Substitutions in a minibinder against a Pseudomonas Hpt domain

The starting design was an 85-residue minibinder that rested its second and third helices against a largely helical site on an Hpt domain-containing protein from Pseudomonas viridiflava. All structures and binding outcomes described here were computed, and none was measured.

Target sequence: MPVIHLDQSVLATLQEVMEDEYSTLLEVFLQDSEARIVRIRHLMAQLPVDLLEVSMTAHSFKGSCSNMGALRLVELCRELEDRTREQQVQDLAQLLTCV

Starting binder sequence: MEELFRELARLKAEDGSLAFYDVLLSRLWRLKERARAAGGSRPLRAELERGKRVARASLRNLGDEYPRDSPAYQVVRRIVEEIVA

Co-folded model of the target and the binder:
């Protein structure tokens, strides 16, 4: 079992206040998340890797994931941000497979 | 309030990541309008208070994406201030 859990209170509150618009909110989040993941993978494929741009994208993605209580994604984004900020590129490809 | 959502929509056209906030805050504003029209319905007031917490959290999380002096942050902040007032 993963140690990191989804924030069920955030999800339940969103479903309550959004009602029938929750699926629209979820679709918007998923589309935005896919675009950010594609961008991060694109940046990581460049030579040399633009570590600053990856870190900035991960930081922004972390904020977006927090809105939906996606705690596992928040932790992955934080780790990616920290490693690219400290110029530690080891295992970055492995970290991306966890997204 | 119409002017604030018009500005958010304008910024969204150039920055698709703002679509989340447009959908969320538009719904929360309609919730506040319903709660005021209902004349103090107890279940609707409770739902509004939970919506206010969501609005505050979304502004906090937006700060991870946008500088506090950016147009996107300022528009969303003003909308959130109206929702939570």
């Amino acid at each position: 079992m993963p140690v990191i859990h989804l924030d069920q209170s955030v999800l339940a509150t969103l479903q309550e206040v959004m009602e029938d618009e929750y699926s629209t909110l979820l679709e918007v989040f998923l589309q935005d998340s896919e675009a950010r993941i594609v961008r991060i993978r694109h940046l990581m494929a460049q030579l040399p890797v633009d570590l600053l741009e990856v870190s900035m994208t991960a930081h922004s993605f972390k904020g977006s994931c927090s809105n939906m209580g996606a705690l596992r994604l928040v932790e992955l984004c934080r780790e990616l941000e920290d490693r690219t900020r400290e110029q530690q590129v080891q295992d970055l490809a492995q970290l991306l497979t966890c997204v | 309030m119409e002017e604030l959502f018009r500005e958010l929509a304008r910024l969204k056209a150039e920055d698709g990541s703002l679509a989340f906030y447009d959908v969320l805050l538009s719904r929360l504003w309609r919730l506040k309008e319903r709660a005021r029209a209902a004349g103090g319905s107890r279940p609707l007031r409770a739902e509004l208070e939970r919506g206010k917490r969501v609005a505050r959290a979304s502004l906090r999380n937006l700060g991870d994406e946008y500088p506090r002096d950016s147009p996107a942050y300022q528009v969303v902040r003003r909308i959130v201030e109206e929702i939570v007032a």

On the binder's second helix, F20, V23 and L24 gathered around target L25, with F20 also reaching target F29, N67 and M68. Binder R27 and R30 faced the acidic stretch from target E19 to E21. On the third helix, E47 and R50 lay by target E16, N61 hydrogen-bonded to target N67, and E65 formed a salt bridge with target R36. Each round made substitutions in the current lead, the best design up to that point, and was compared with it.

Round 1 introduced S17->R and D64->F, which together were predicted to be helpful. Binder D64 had made a backbone hydrogen bond to target H59 and touched G63. F64 gave up that bond but spread its ring across target H59, K62 and G63. Where S17 had only grazed the target, R17 lay against target R36, despite their shared positive charge. Broader packing may explain the gain, though neither substitution could be credited alone. This variant became the current lead.

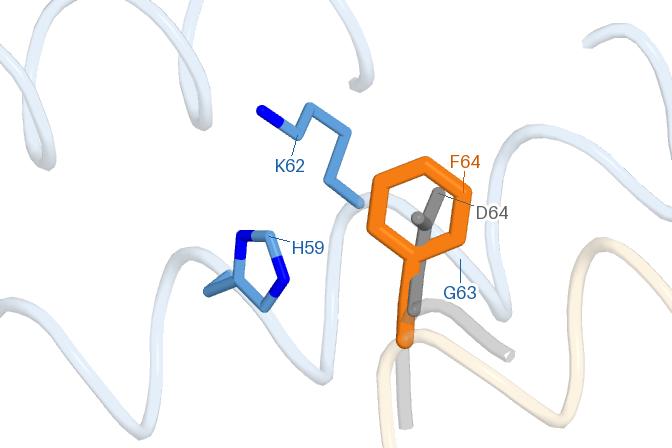
D64->F beside target H59, K62 and G63, with the old side chain in gray, the new one in orange and target residues in blue. The close-ups each come from a single predicted structure, whose polar contacts are dashed; the discussion ignores those that don't recur across predictions.

Round 2 tried R27->K with L28->S, and predicted binding was much weaker. In the lead, R27 hydrogen-bonded to the backbone of target V17 and paired with target E19 and E21, while L28 packed against V17. The variant could not be placed reliably on the target. Lysine kept the charge, but small, polar serine may have been a poor replacement for leucine.

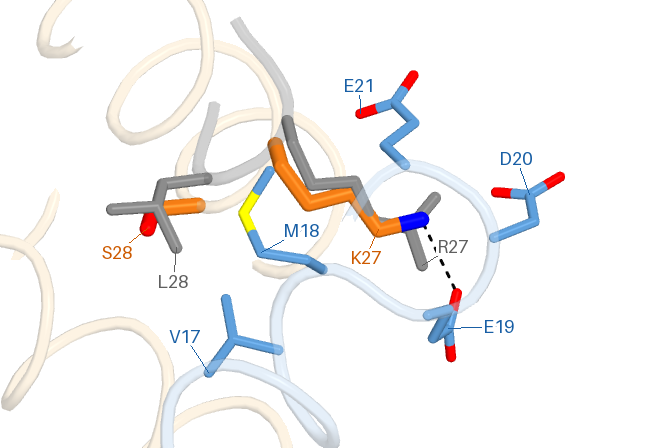
R27->K and L28->S with target residues V17 to E21.

In round 3, R27->F and E47->D were expected to reduce affinity sharply. No dependable binding arrangement emerged. A phenylalanine side chain cannot donate the hydrogen bond that R27 made, and aspartate retained a negative charge at a position facing target E16 and E19. Either could have contributed.

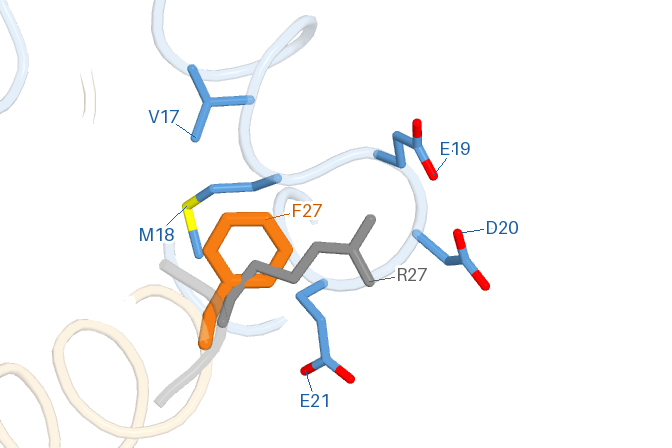
R27->F with target residues V17 to E21.

V23->Y and L28->F, in round 4, were predicted to be very harmful. Binder V23 had fitted against target T24 and L25, and L28 against target V17. The variant's placement was uncertain, so crowding by the larger rings was only a possible explanation.

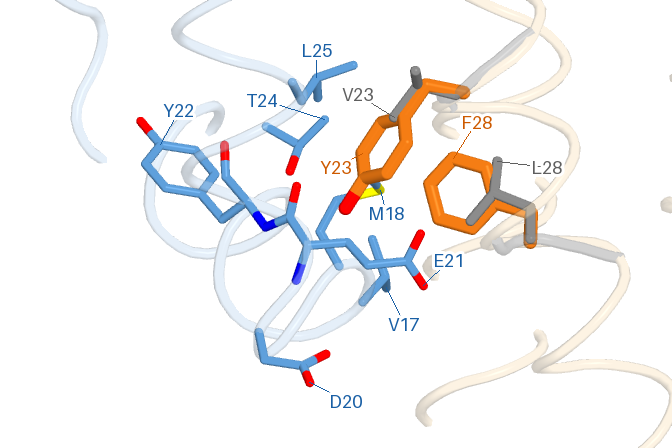
V23->Y and L28->F laid onto the earlier design's pose, near target V17, T24 and L25.

Round 5 paired G16->S with L31->M and left predicted binding about the same. Binder G16 had just brushed target D32, and serine found no lasting contact. Methionine, also nonpolar, touched target V17 as leucine had, while binder E47 lost contact with target E16. The lead was retained.

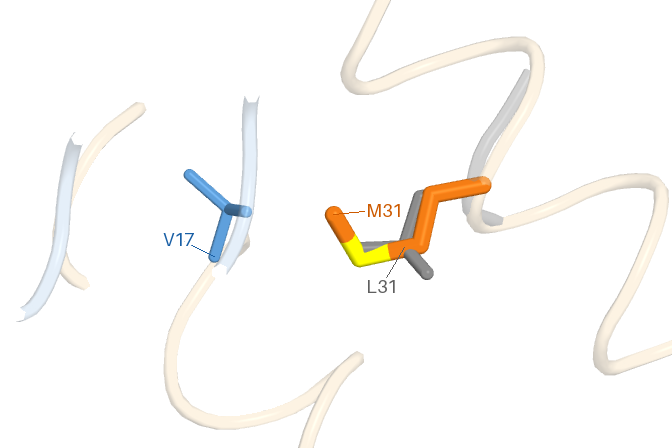
L31->M beside target V17.

With F20->M and F64->Q in round 6, predicted binding was weaker. M20 still met target F29, N67 and M68 but no longer L25. Q64 restored the backbone hydrogen bond to target H59 and lost K62. Both rings had given way to flexible chains that covered less of the target, a plausible cause of the decline.

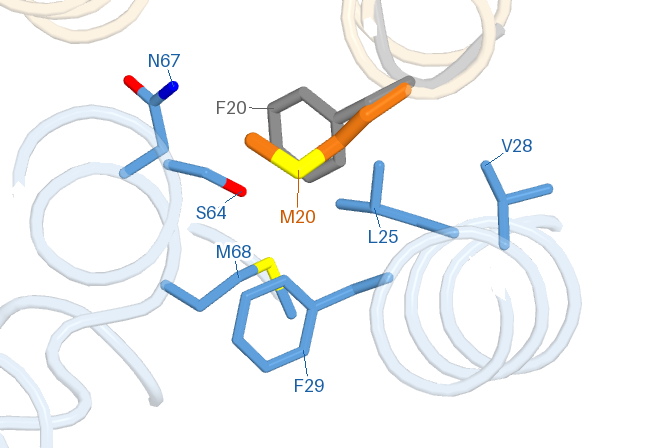
F20->M among target L25, F29, N67 and M68.

Round 7 combined R27->F with E65->D, a pair expected to reduce affinity greatly. Again the binder had no trustworthy placement. Besides removing the polar group of R27, the pair shortened the side chain that linked to target R36 and S60. R27->F had now fared badly with two different partners, which cast suspicion on it without isolating it.

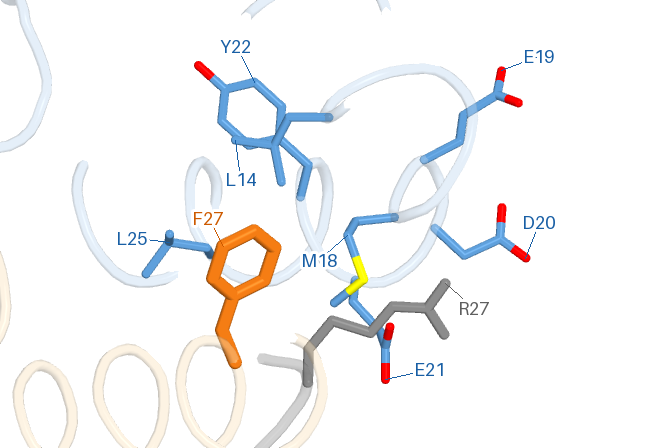
R27->F near target M18, E19, D20 and E21.

The round 8 substitutions, R27->Q and F64->D, were predicted to be harmless. Q27 could not form salt bridges, yet it kept the hydrogen bond to the backbone of target V17 and still lay against M18 and E21. D64 lost target K62 but regained its backbone bond to H59. Elsewhere, binder R17 bonded to target S60, and binder R30 parted from target E21. Positive charge at position 27 thus seemed dispensable, as did the ring at 64 in this pairing. The lead stayed unchanged.

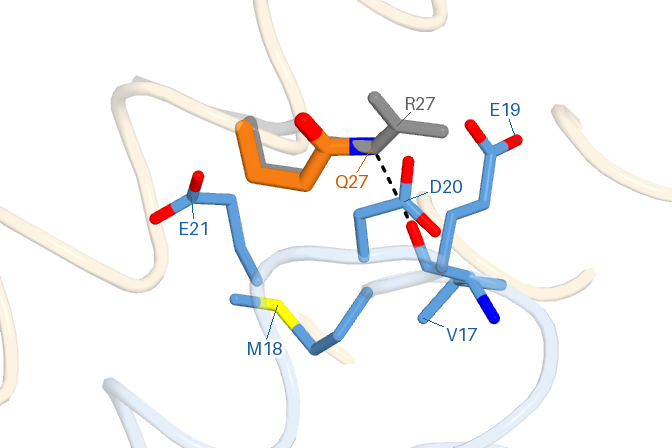
R27->Q with target residues V17 to E21.

Round 9 made R17->E and S58->E, and predicted binding was far weaker. Glutamate at binder position 17 might have been expected to suit target R36, but the variant had no reliable pose. S58 had only skimmed target N67. Added negative charge may have been unwelcome near acidic residues such as target D32, though the contacts could not settle this.

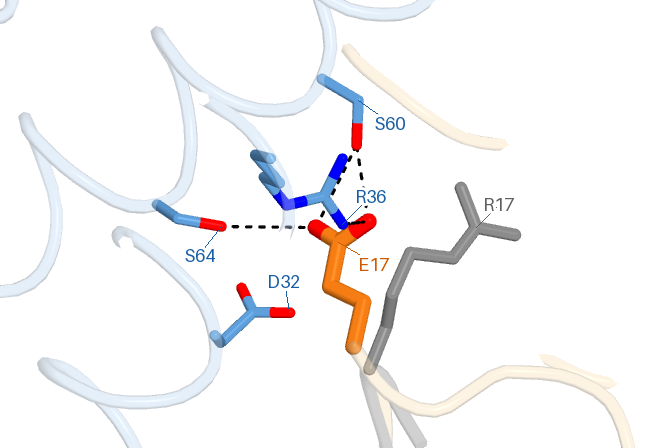
R17->E near target D32, R36, S60 and S64.

In round 10, F20->W and E47->R were expected to enhance affinity. W20 met the same target residues as phenylalanine, L25, F29, N67 and M68, with a larger ring system. E47 had sat close to the like charges of target E16 and E19, whereas R47 formed a salt bridge with E19, hydrogen-bonded to the E16 backbone and packed against E16 and V17. Binder R17 also bonded to target S60, while binder L31 left target V17. Turning repulsion into attraction probably helped, although tryptophan's share was unknown. Both substitutions were carried forward in the new lead.

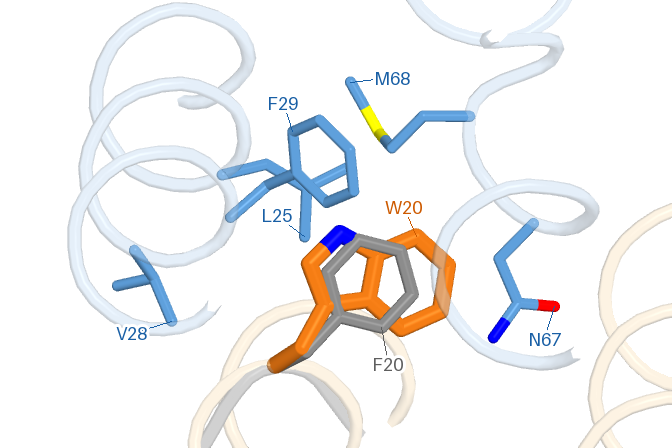
F20->W among target L25, V28, F29, N67 and M68.

Round 11 brought A19->Q and E65->R, which were predicted to be strongly harmful. Q19 packed against target V28, which alanine had scarcely reached. R65 kept the hydrogen bond to target S60 but replaced the salt bridge to target R36 with a meeting of like charges, and binder R17 lost its own bond to S60. Three arginines close together offered a likely explanation.

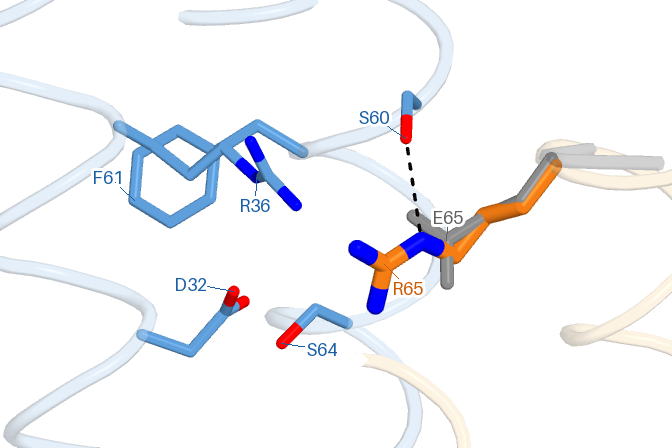
E65->R near target D32, R36 and S60.

Predicted binding after R47->W and F64->H, in round 12, was much weaker. W47 preserved the bond to the backbone of target E16 and touched V17 and E19, but had no charge to pair with E19. H64 hydrogen-bonded to target H59 and lost K62. Since losing K62 had been tolerated in round 8, the missing salt bridge was the likelier cause.

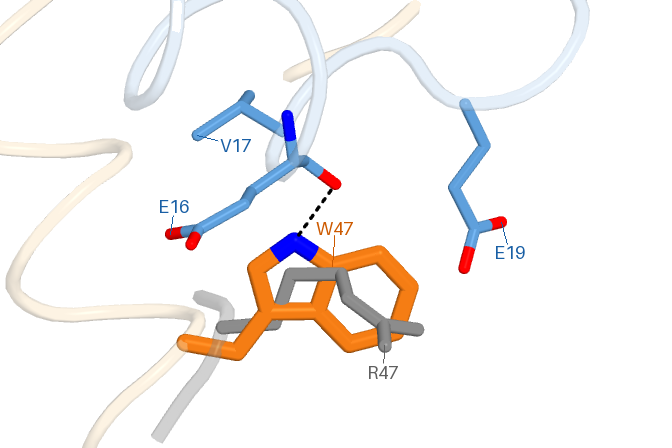
R47->W beside target E16, V17 and E19.

Round 13 tested A19->K with L28->Y, and the pair was expected to reduce affinity substantially. K19 packed against target V28, as binder W20 now did, and Y28 still met target V17. These contacts did not explain the loss. Every replacement of L28 had fared poorly, however, always with a partner, hinting that leucine's size and shape mattered.

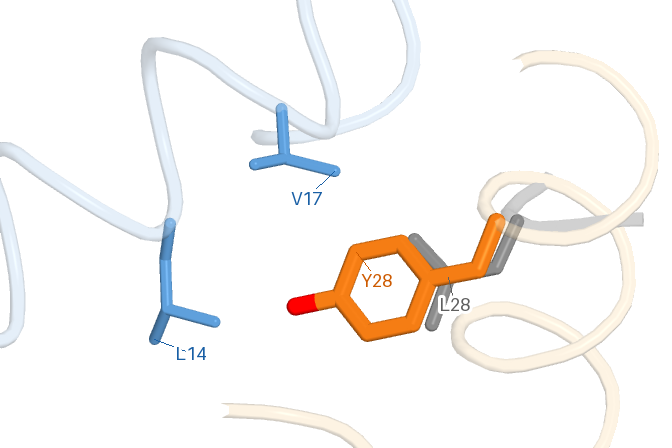
L28->Y near target L14 and V17.

In round 14, R47->I and R50->Y were predicted to be severely harmful. The two arginines had formed salt bridges with target E19 and E16, respectively. With both replaced by neutral residues, the binder had no convincing placement, consistent with this acidic patch needing positive partners.

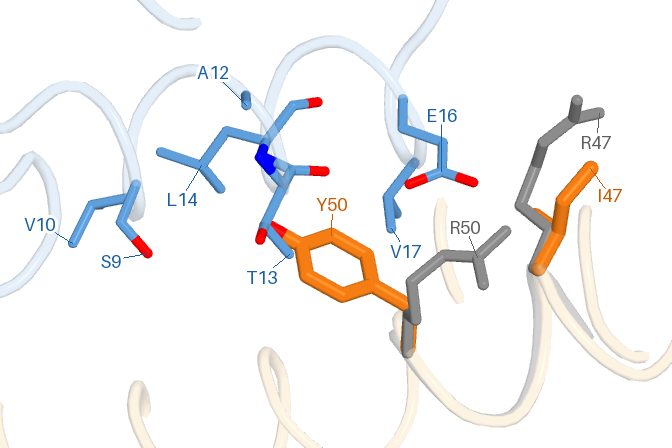
R47->I and R50->Y laid onto the earlier design's pose, near target T13, E16 and V17.

Round 15 made R47->E and E65->D, giving far weaker predicted binding. E47 brought back the repulsion with target E16 and E19. The shorter D65 kept its links to target R36 and S60 but no longer packed against S60, and binder R17 lost contact with both. The charge reversal was a natural suspect, though both sites had changed.

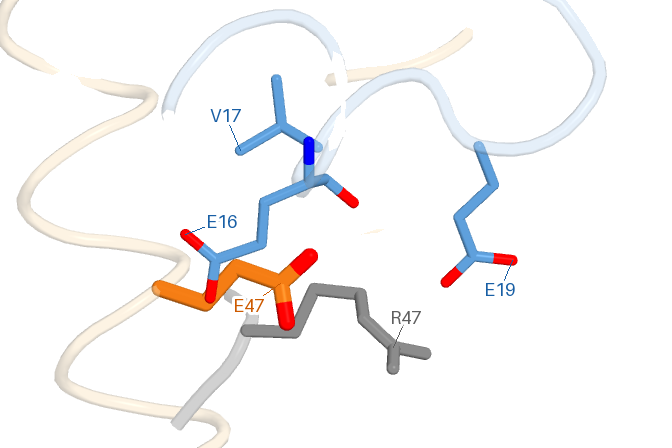
R47->E beside target E16, V17 and E19.

R47->E with S58->L, in round 16, was expected to reduce affinity by a wide margin. E47 sat near the like charge of target E19 without packing against the target, and L58, like serine, hardly reached target N67. Binder V54 gained contact with target L14, but binder N61 stopped packing against target G63, S66 and N67. This strengthened the inference that an acid was ill suited to position 47.

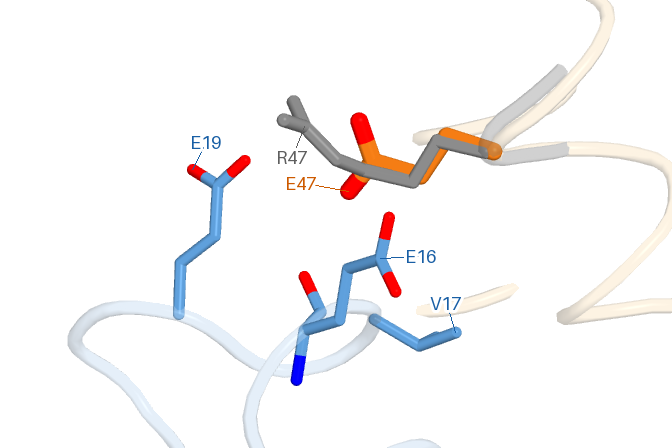
R47->E with target E16, V17 and E19.

Round 17 joined A19->V to W20->M, and the pair was predicted to be harmful. V19 packed against target V28, and binder Y21 and R27 made small gains at target N67 and M18. As in round 6, however, M20 missed target L25, suggesting that a broad aromatic ring spanned this patch better.

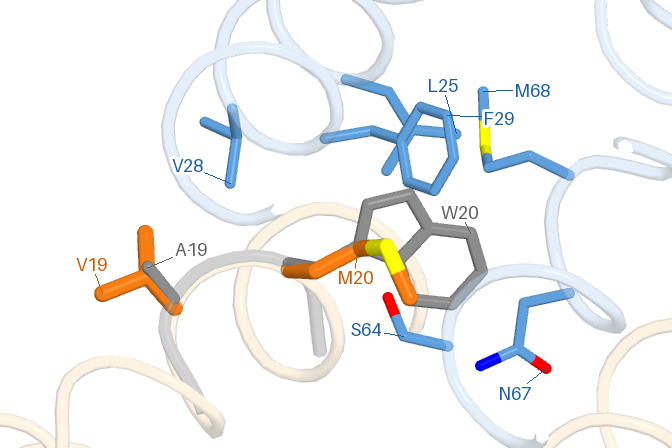
W20->M and A19->V near target L25, V28, F29 and M68.

In round 18, R27->Y and E65->Q left predicted binding essentially unchanged. Y27 lost the salt bridge to target E19 but kept the bond to the V17 backbone, something phenylalanine's side chain could not offer. Q65 hydrogen-bonded to target R36 in place of the salt bridge and packed against target S60 and S64. Binder L24 and V54 gained nonpolar contacts, while L28 and R30 lost their target partners. Neutral hydrogen-bonding residues seemed adequate at both substituted positions, and the lead was kept.

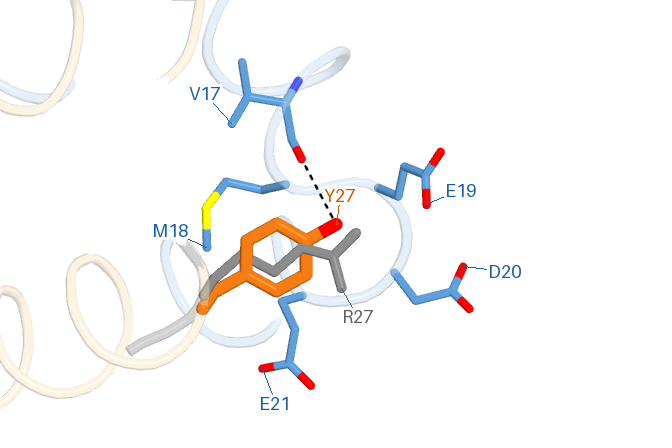
R27->Y with target residues V17 to E21.

The best design overall was the round 10 lead, carrying S17->R, F20->W, E47->R and D64->F. Its interface was modelled with confidence, and its predicted binding was far stronger than that of the starting design.

Final binder sequence: MEELFRELARLKAEDGRLAWYDVLLSRLWRLKERARAAGGSRPLRARLERGKRVARASLRNLGFEYPRDSPAYQVVRRIVEEIVA

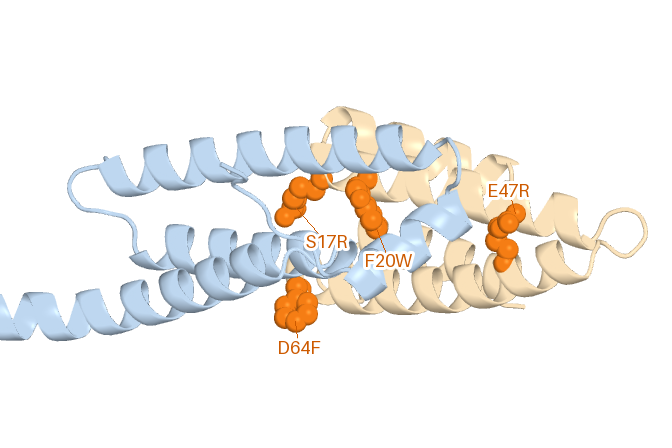
The final complex, with the target in pale blue, the binder in pale orange and side chains that differ from the start as orange spheres.

Because substitutions came in pairs, the lessons for single positions remained inferences. The predictions favored a large aromatic residue at binder position 20, covering target L25, F29 and M68, and arginines at 47 and 50, facing target E19 and E16. At 27 they accepted arginine, glutamine or tyrosine, each bonding to the backbone of target V17. At 65 they accepted glutamate or glutamine, reaching target R36 and S60. They also favored keeping V23 and L28 against the target's nonpolar surface and R17 beside target R36. Phenylalanine at 64 suited target H59 to G63 but did not appear essential.

The predictions argued against acidic or neutral residues at 47, methionine at 20, phenylalanine at 27, arginine or aspartate at 65, and serine or aromatic rings at 28. Extra packing against target V28 never came with a predicted gain. Above all, they favored aromatic cover for the target's hydrophobic patch and positive charge opposite its E16 and E19.